The target is a MepB family protein from Myroides.

Target sequence: MQIYLNHLQANVSISNPMTPLTELSPIHEKNEYNAHTFKIGEKKVIYRQAKITPKKIGLFVAIWKRNKQGITQPYQTDDAFDFMMISVQTDKCNGYFLFPKEVLGSLGIISTNNKEGKRGMRVYPTLETDMNKQALKTYHSQISFFHVVK

Starting minibinder: MTEEEYIEALEELGKKKPDLAGLVSKEFVREAFGSASPSLTPKEKARDYLEDIAEATGLITLKEVDEFFKEVEQ

The two are predicted to dock like this:
């Protein structure tokens, strides 16, 4: 996690090395996504680490919250966050997606007035030759938000 | 069974287990199946998908995954 936070703070246009990273907090759930929230300056970020799915191209990440009854639900446009950060580590790449909330709305990932969002998504950090038409579409919708970390 | 028949069965599972509903919608399952290795059969794609959900979320157990396949493929 820390290498992605350091890269974000130093290298991405929403911040610089002097911009404080504050309020780093784990989300109180048992999960394999290393779920946290934090702020960078005044920007609120939801952080997840994507999971490798060995028999599928791409990675899977859970991106849900729970209601008062403990039932999962998608994030929504009026939730208090600015970005969703999804880190990726595979044999081929190391980096993270940084999605503005508005982009998540347009991609149907978070709920809008007209459409319920999703509780999980697949992310594609690399172009693979065996991707079908739908996976390619998703890759192209995501890749401009990907930041390589070395 | 075909991929489409498994996609329909998975959506029905989401009606019985509301926590899964958005993870087993037809749109989301079609994307997951499209990401799967081309060597996998429709059954293997469906099982691999549910096992990924079970391991990643705990919203379904591996025993419940086995029960799903017993019901669908009688």
């Amino acid at each position: 996690m820390q290498i992605y936070l350091n890269h974000l703070q130093a290298n991405v246009s929403i911040s610089n090395p002097m911009t404080p990273l504050t309020e780093l907090s784990p989300i109180h759930e048992k999960n394999e996504y290393n779920a946290h929230t934090f702020k960078i300056g005044e920007k609120k970020v939801i952080y997840r680490q994507a999971k490798i799915t060995p028999k599928k191209i791409g990675l899977f990440v859970a991106i849900w919250k729970r209601n008062k009854q403990g039932i999962t639900q998608p994030y929504q446009t009026d939730d208090a966050f600015d970005f969703m950060m999804i880190s990726v580590q595979t044999d081929k790449c190391n980096g993270y997606f940084l999605f503005p909330k508005e982009v998540l709305g347009s991609l149907g990932i978070i709920s809008t007035n007209n459409k319920e969002g999703k509780r999980g998504m697949r992310v594609y950090p690399t172009l693979e030759t065996d991707m079908n038409k739908q996976a390619l579409k998703t890759y192209h919708s995501q890749i401009s938000f990907f930041h390589v970390v070395k | 069974m075909t991929e489409e028949e498994y996609i329909e069965a998975l959506e029905e599972l989401g009606k019985k287990k509301p926590d899964l509903a958005g993870l087993v919608s037809k749109e989301f399952v079609r994307e997951a199946f499209g990401s799967a290795s081309p060597s996998l059969t429709p059954k293997e794609k469906a099982r691999d998908y549910l096992e990924d959900i079970a391991e990643a979320t705990g919203l379904i157990t591996l025993k419940e995954v086995d029960e799903f396949f017993k019901e669908v493929e009688q």

All structures and effects on binding here are computed, so take them as presumably sensible estimates rather than measurements.

The first trial, E31D in the binder's third helix, ranks worse than the starting design. The replacement keeps the negative charge and shortens the side chain by one methylene. Neither version is placed reliably on the target, so there are no contacts to explain the drop.

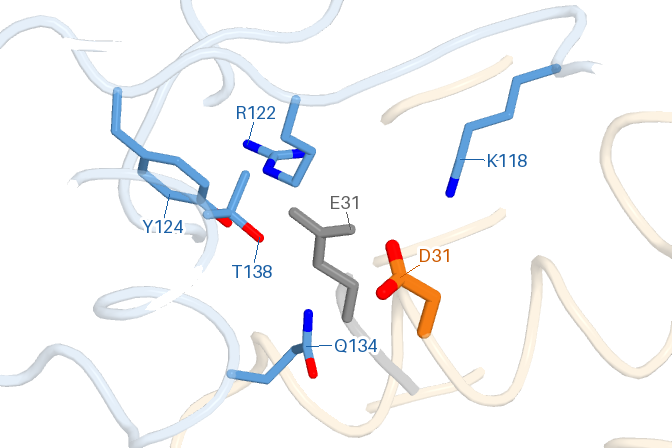
E31D with target residues R122, Y124 and Q134, showing the old side chain in gray, the new one in orange and the target's residues in blue. Throughout, dashed lines are the polar contacts of just the one model drawn; the text counts only contacts that most of the models share.

L59E, in a binder loop, also makes a poorer predicted binder. A hydrophobic side chain gives way to a carboxylate, which is generally costly to bury, but the docking is too uncertain to say whether that matters here.

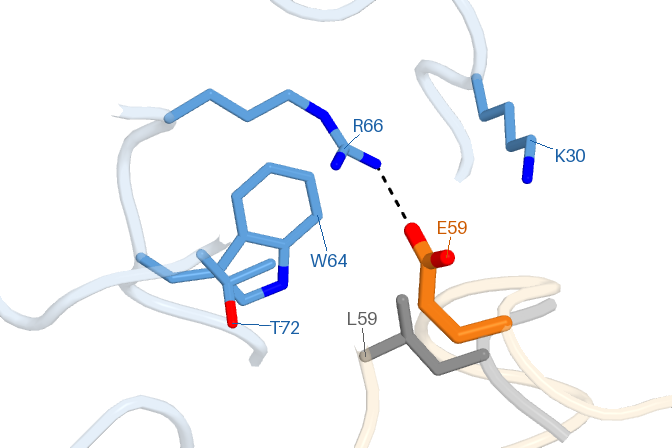
L59E, shown with target residues W64, R66 and T72.

Back in helix 3, S35L ranks worse than the start. Leucine trades a small hydroxyl-bearing side chain for a longer, greasy one. The binder still has no settled position, which leaves the cause open.

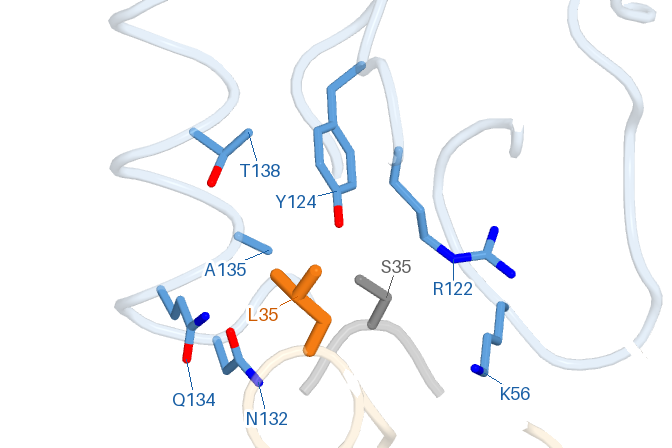
S35L alongside the target's K56, R122, Y124 and N132.

With D19R in helix 2, the design ranks worse, and the starting sequence remains the incumbent. This reverses the charge and lengthens the side chain, without producing a binding mode clear enough to interpret.

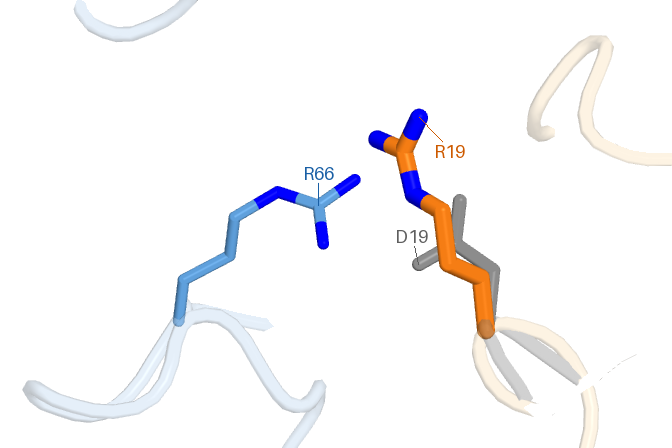
D19R and target R66, with the old binder laid onto the new pose.

S35V gives a far better predicted binder and becomes the incumbent. The complex now has a well-defined arrangement: V35 rests against target K56 and I57, and its backbone hydrogen bonds to the backbone of I57. Since leucine did not help here, hydrophobicity alone is an unlikely explanation. Valine's compact, beta-branched shape probably supplies nonpolar contact while letting the two main chains come close enough to pair.

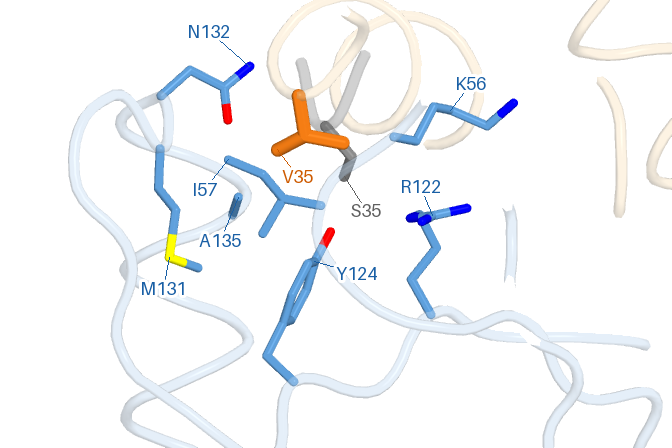
S35V among target residues K56, I57, R122 and Y124.

On that background, L23F in helix 2 ranks worse. Leucine lies against target F60, R119 and G120, and phenylalanine keeps those neighbours while also reaching W64. Elsewhere, however, binder L59 loses its contact with W64, and binder E31 loses a hydrogen bond to target T138. The larger ring may win its extra contact by nudging other parts of the interface aside.

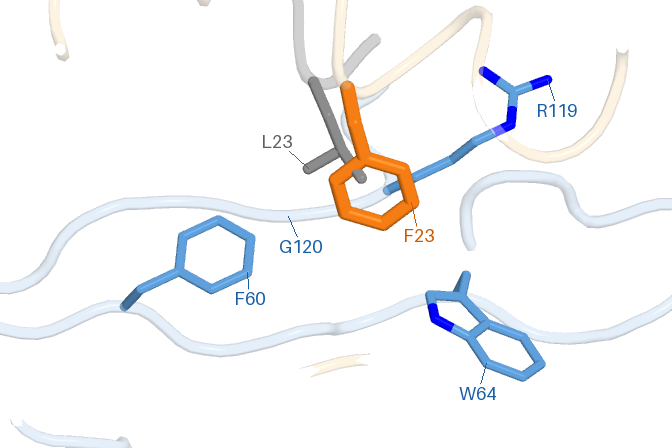
L23F with the target's F60, W64, R119 and G120.

E27D in helix 3 leaves the ranking about the same and is not kept. Glutamate hydrogen bonds to target Q134, whereas the shorter aspartate finds no consistent partner. That bond seems to be worth little, as is common when water can satisfy the same polar groups.

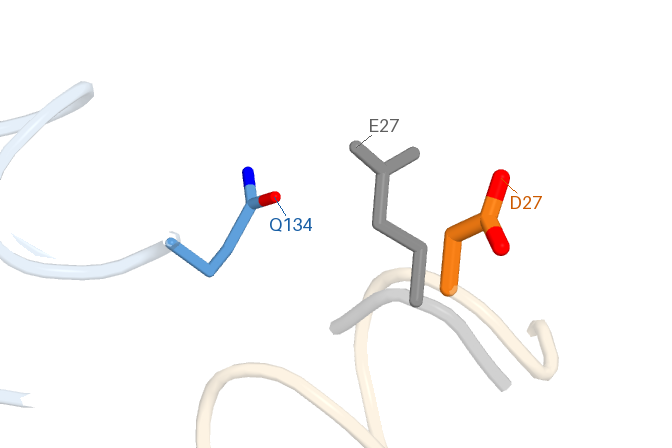
E27D, shown with target Q134.

Y49H, in helix 4, ranks better and joins S35V in the incumbent. Both tyrosine and the smaller histidine only graze target K56, so the contacts do not account for the gain.

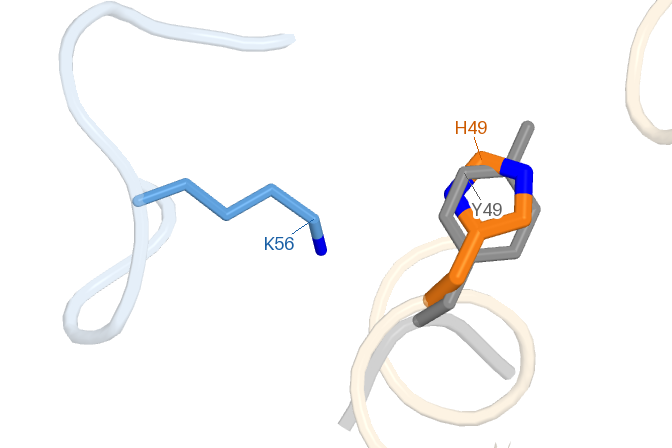
Y49H alongside target K56.

A turn further along helix 4, D52Y is a poorer predicted binder. Aspartate touches target T53 and forms a salt bridge with K56. Tyrosine keeps T53 and reaches target F60, but cannot replace the charge pairing. Binder D19 also shifts from target T72 to R119, and binder F28 loses target M121. The new contacts apparently do not repay the lost ones.

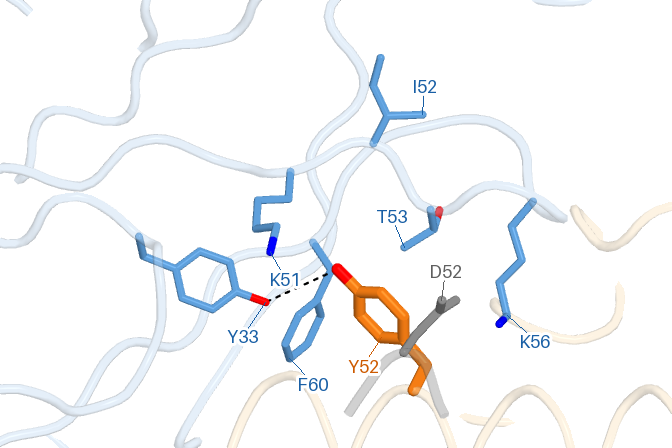
D52Y with target residues T53, K56 and F60.

The design ranks worse with F28E in helix 3. The phenyl ring sits against target F60, M121 and R122, and glutamate abandons that patch for a salt bridge with target K118. Binder A56 gains a backbone hydrogen bond to target Y33, but packing is lost between binder E31 and target Q134 and between binder T57 and target F60. An ion pair is probably a poor substitute for covering this largely nonpolar surface.

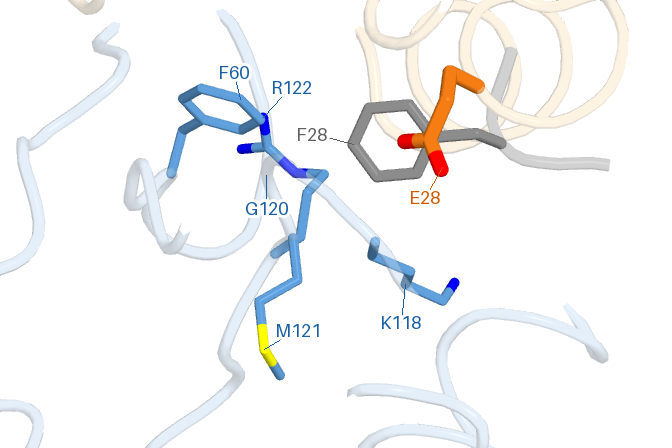
F28E among the target's F60, K118, M121 and R122.

D19Q makes no real difference to the ranking, so the incumbent keeps its aspartate. D19 contacts target T72 and hydrogen bonds to it, while glutamine only brushes T72 and R119. The T72 interaction therefore looks dispensable. The earlier drop with arginine came before the binder had a defined position and is hard to compare.

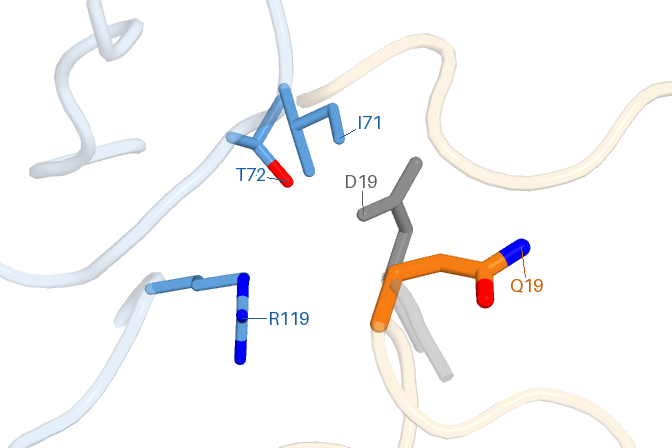
D19Q with target residues I71, T72 and R119.

L23N yields a poorer predicted binder. In the incumbent, leucine contacts target F60 and G120. Asparagine stays by G120 and hydrogen bonds to its backbone, but lets go of F60. Binder F28 and V35 both lose target R122, and binder D19 moves toward target R119. Together with L23F, this suggests that position 23 needs a hydrophobic side chain of moderate size.

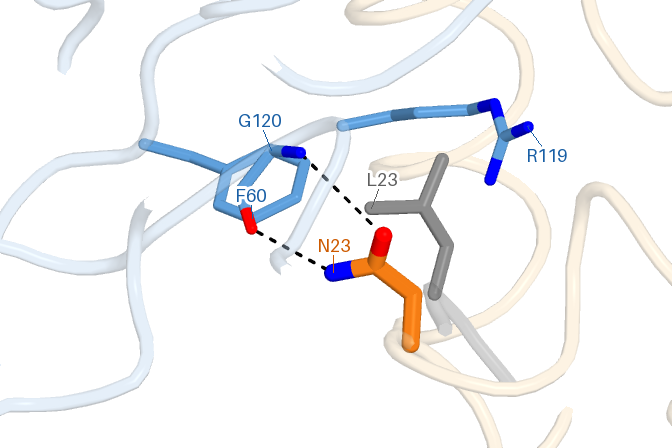
L23N alongside the target's F60, R119 and G120.

D52S ranks far worse. Serine still hydrogen bonds to target K56, but the salt bridge and the contact with target T53 are gone. Both neutral replacements at this position lose ground, which points to the charge as important. Tyrosine may have softened the loss by keeping T53 and adding packing that serine cannot offer.

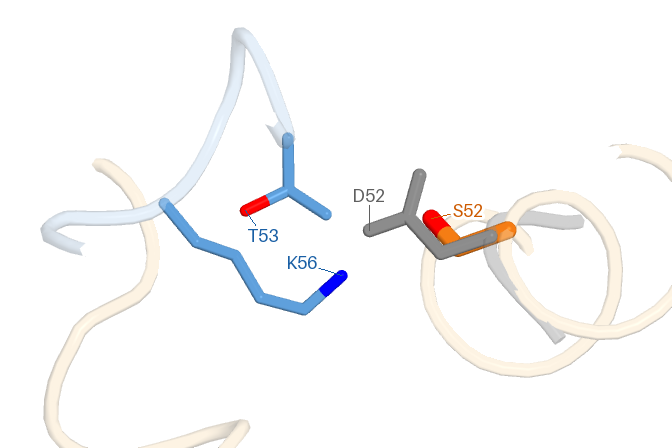
D52S, shown with target T53 and K56.

A32N in helix 3 is a better predicted binder and is carried forward with S35V and Y49H. Alanine contacts only target K56. Asparagine preserves that contact and extends to target R122, lying against it and forming a hydrogen bond. An amide oxygen is a good acceptor for arginine, so the gain plausibly comes from adding a partner without giving up the old one.

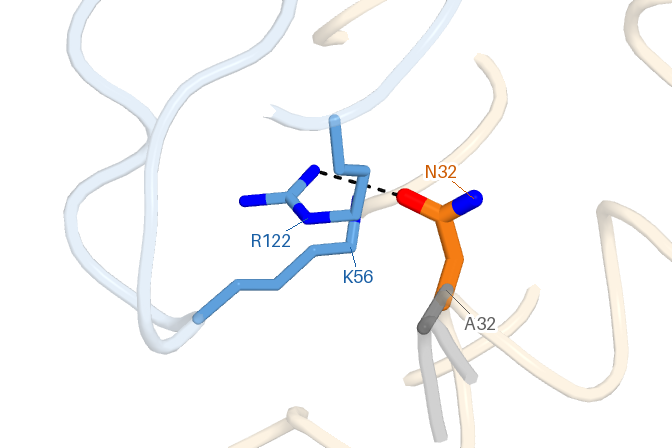
A32N with the target's K56 and R122.

Against this new incumbent, T57V in helix 4 ranks about level and is not adopted. Replacing the hydroxyl with a methyl barely changes the size, but moves the contact from target F60 to Y33 and W64. One aromatic neighbourhood seems to serve about as well as the other.

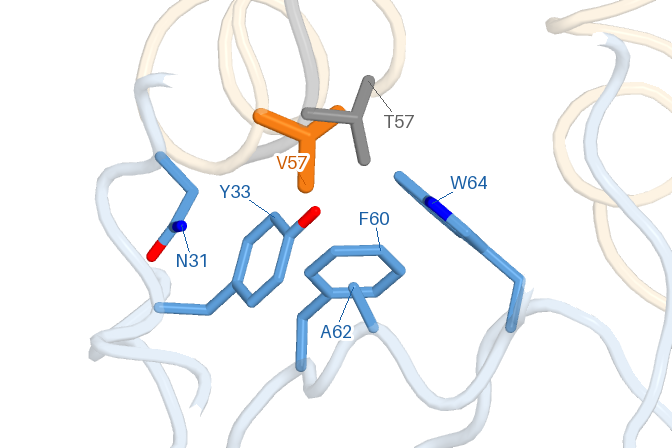
T57V among target residues Y33, F60 and W64.

Next door, A56E ranks worse. Alanine fits against target K51 and F60, and glutamate retains both while adding Y33. An acid near a lysine might look attractive, but E56 forms no salt bridge with K51, and binder E55 loses its own bridge and packing there. The longer side chain probably disrupts a pairing that alanine leaves room for.

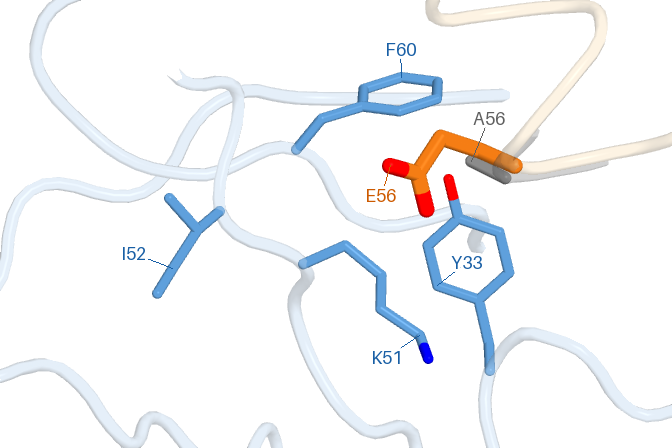
A56E alongside the target's Y33, K51 and F60.

V35W produces a far poorer predicted binder. In the incumbent, valine nestles among target K56, I57, R122 and Y124. Tryptophan instead lies against R122, Y124 and A135 and hydrogen bonds to Y124, giving up K56, I57 and the backbone pairing with I57. Binder E31 also loses its packing against target R122, as does binder A56 against target K51. As with leucine, the likely problem is a side chain too large for a close backbone approach.

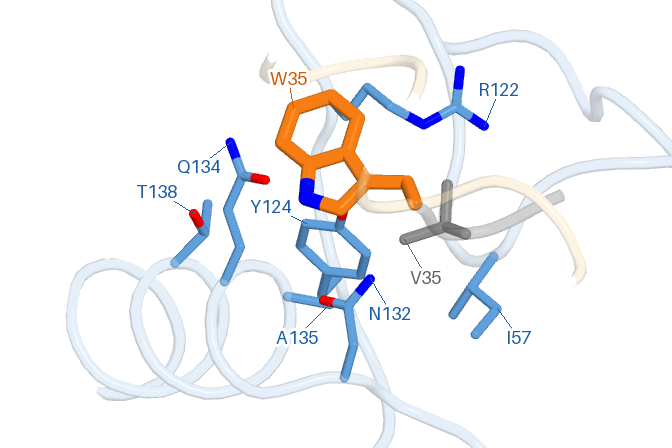
V35W with target residues I57, R122, Y124 and A135.

E31W ranks worse than the incumbent. Glutamate lies along target R122 and Q134 and hydrogen bonds to Y124 and Q134. Tryptophan keeps a bond to Y124 and spreads onto target K118 and M121, while binder E27 gains a salt bridge to K118, but the Q134 hydrogen bond disappears. Glutamate's polar fit seems to count for more than extra surface. The drop with E31D is compatible with a need for its reach too, though that trial offers no structural evidence.

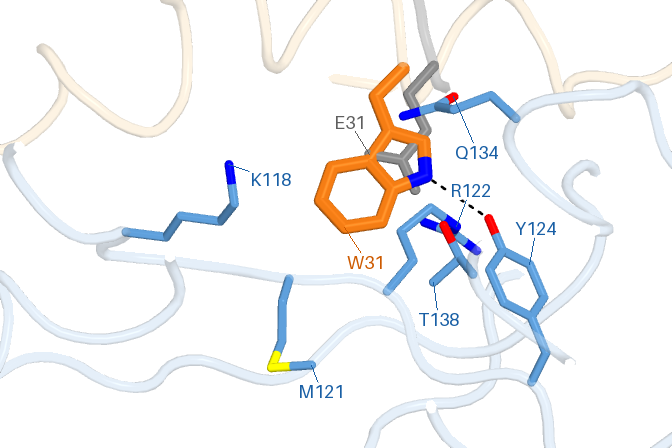
E31W among the target's K118, M121, R122, Y124 and Q134.

The best design overall is A32N/S35V/Y49H, which ranks far better than the start and has a confidently predicted interface.

Final sequence: MTEEEYIEALEELGKKKPDLAGLVSKEFVRENFGVASPSLTPKEKARDHLEDIAEATGLITLKEVDEFFKEVEQ

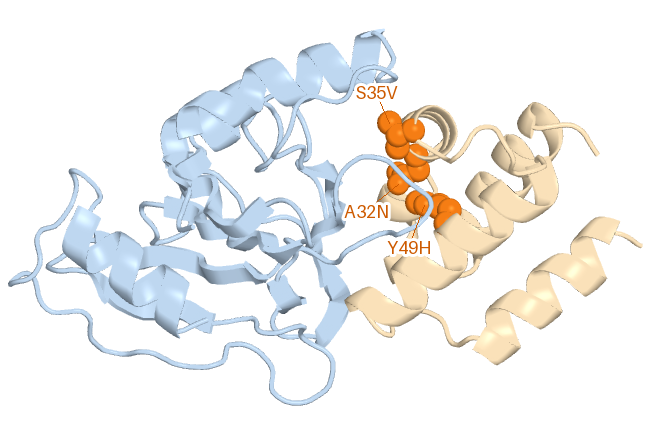
The whole final complex, with the target in pale blue, the binder in pale orange and the A32N/S35V/Y49H side chains as orange spheres.

For this target, the predictions favor an interface carried mainly by binder helices 3 and 4. Position 35 does best with a compact valine, tucked among target K56, I57, R122 and Y124 with its backbone paired to I57. Nearby, the preferred binder residues are polar: E31 for hydrogen bonds to target Y124 and Q134, and N32 for target R122. The patch around target F60 favors hydrophobic cover, from a medium-sized leucine at binder position 23 and an aromatic ring at 28.

On helix 4, the predictions favor an acid at 52 to pair with target K56, and a small residue at 56 that leaves binder E55 free to bridge to target K51. Histidine is preferred to tyrosine at 49 for reasons the contacts leave unclear, while the conservative replacements D19Q, E27D and T57V are tolerated. The things to avoid are extra bulk at 23, 31, 35 or 56, polar side chains at 23 or 28, and loss of the charge at 52. Several replacements add a contact and still rank worse, so weigh each new interaction against what it displaces.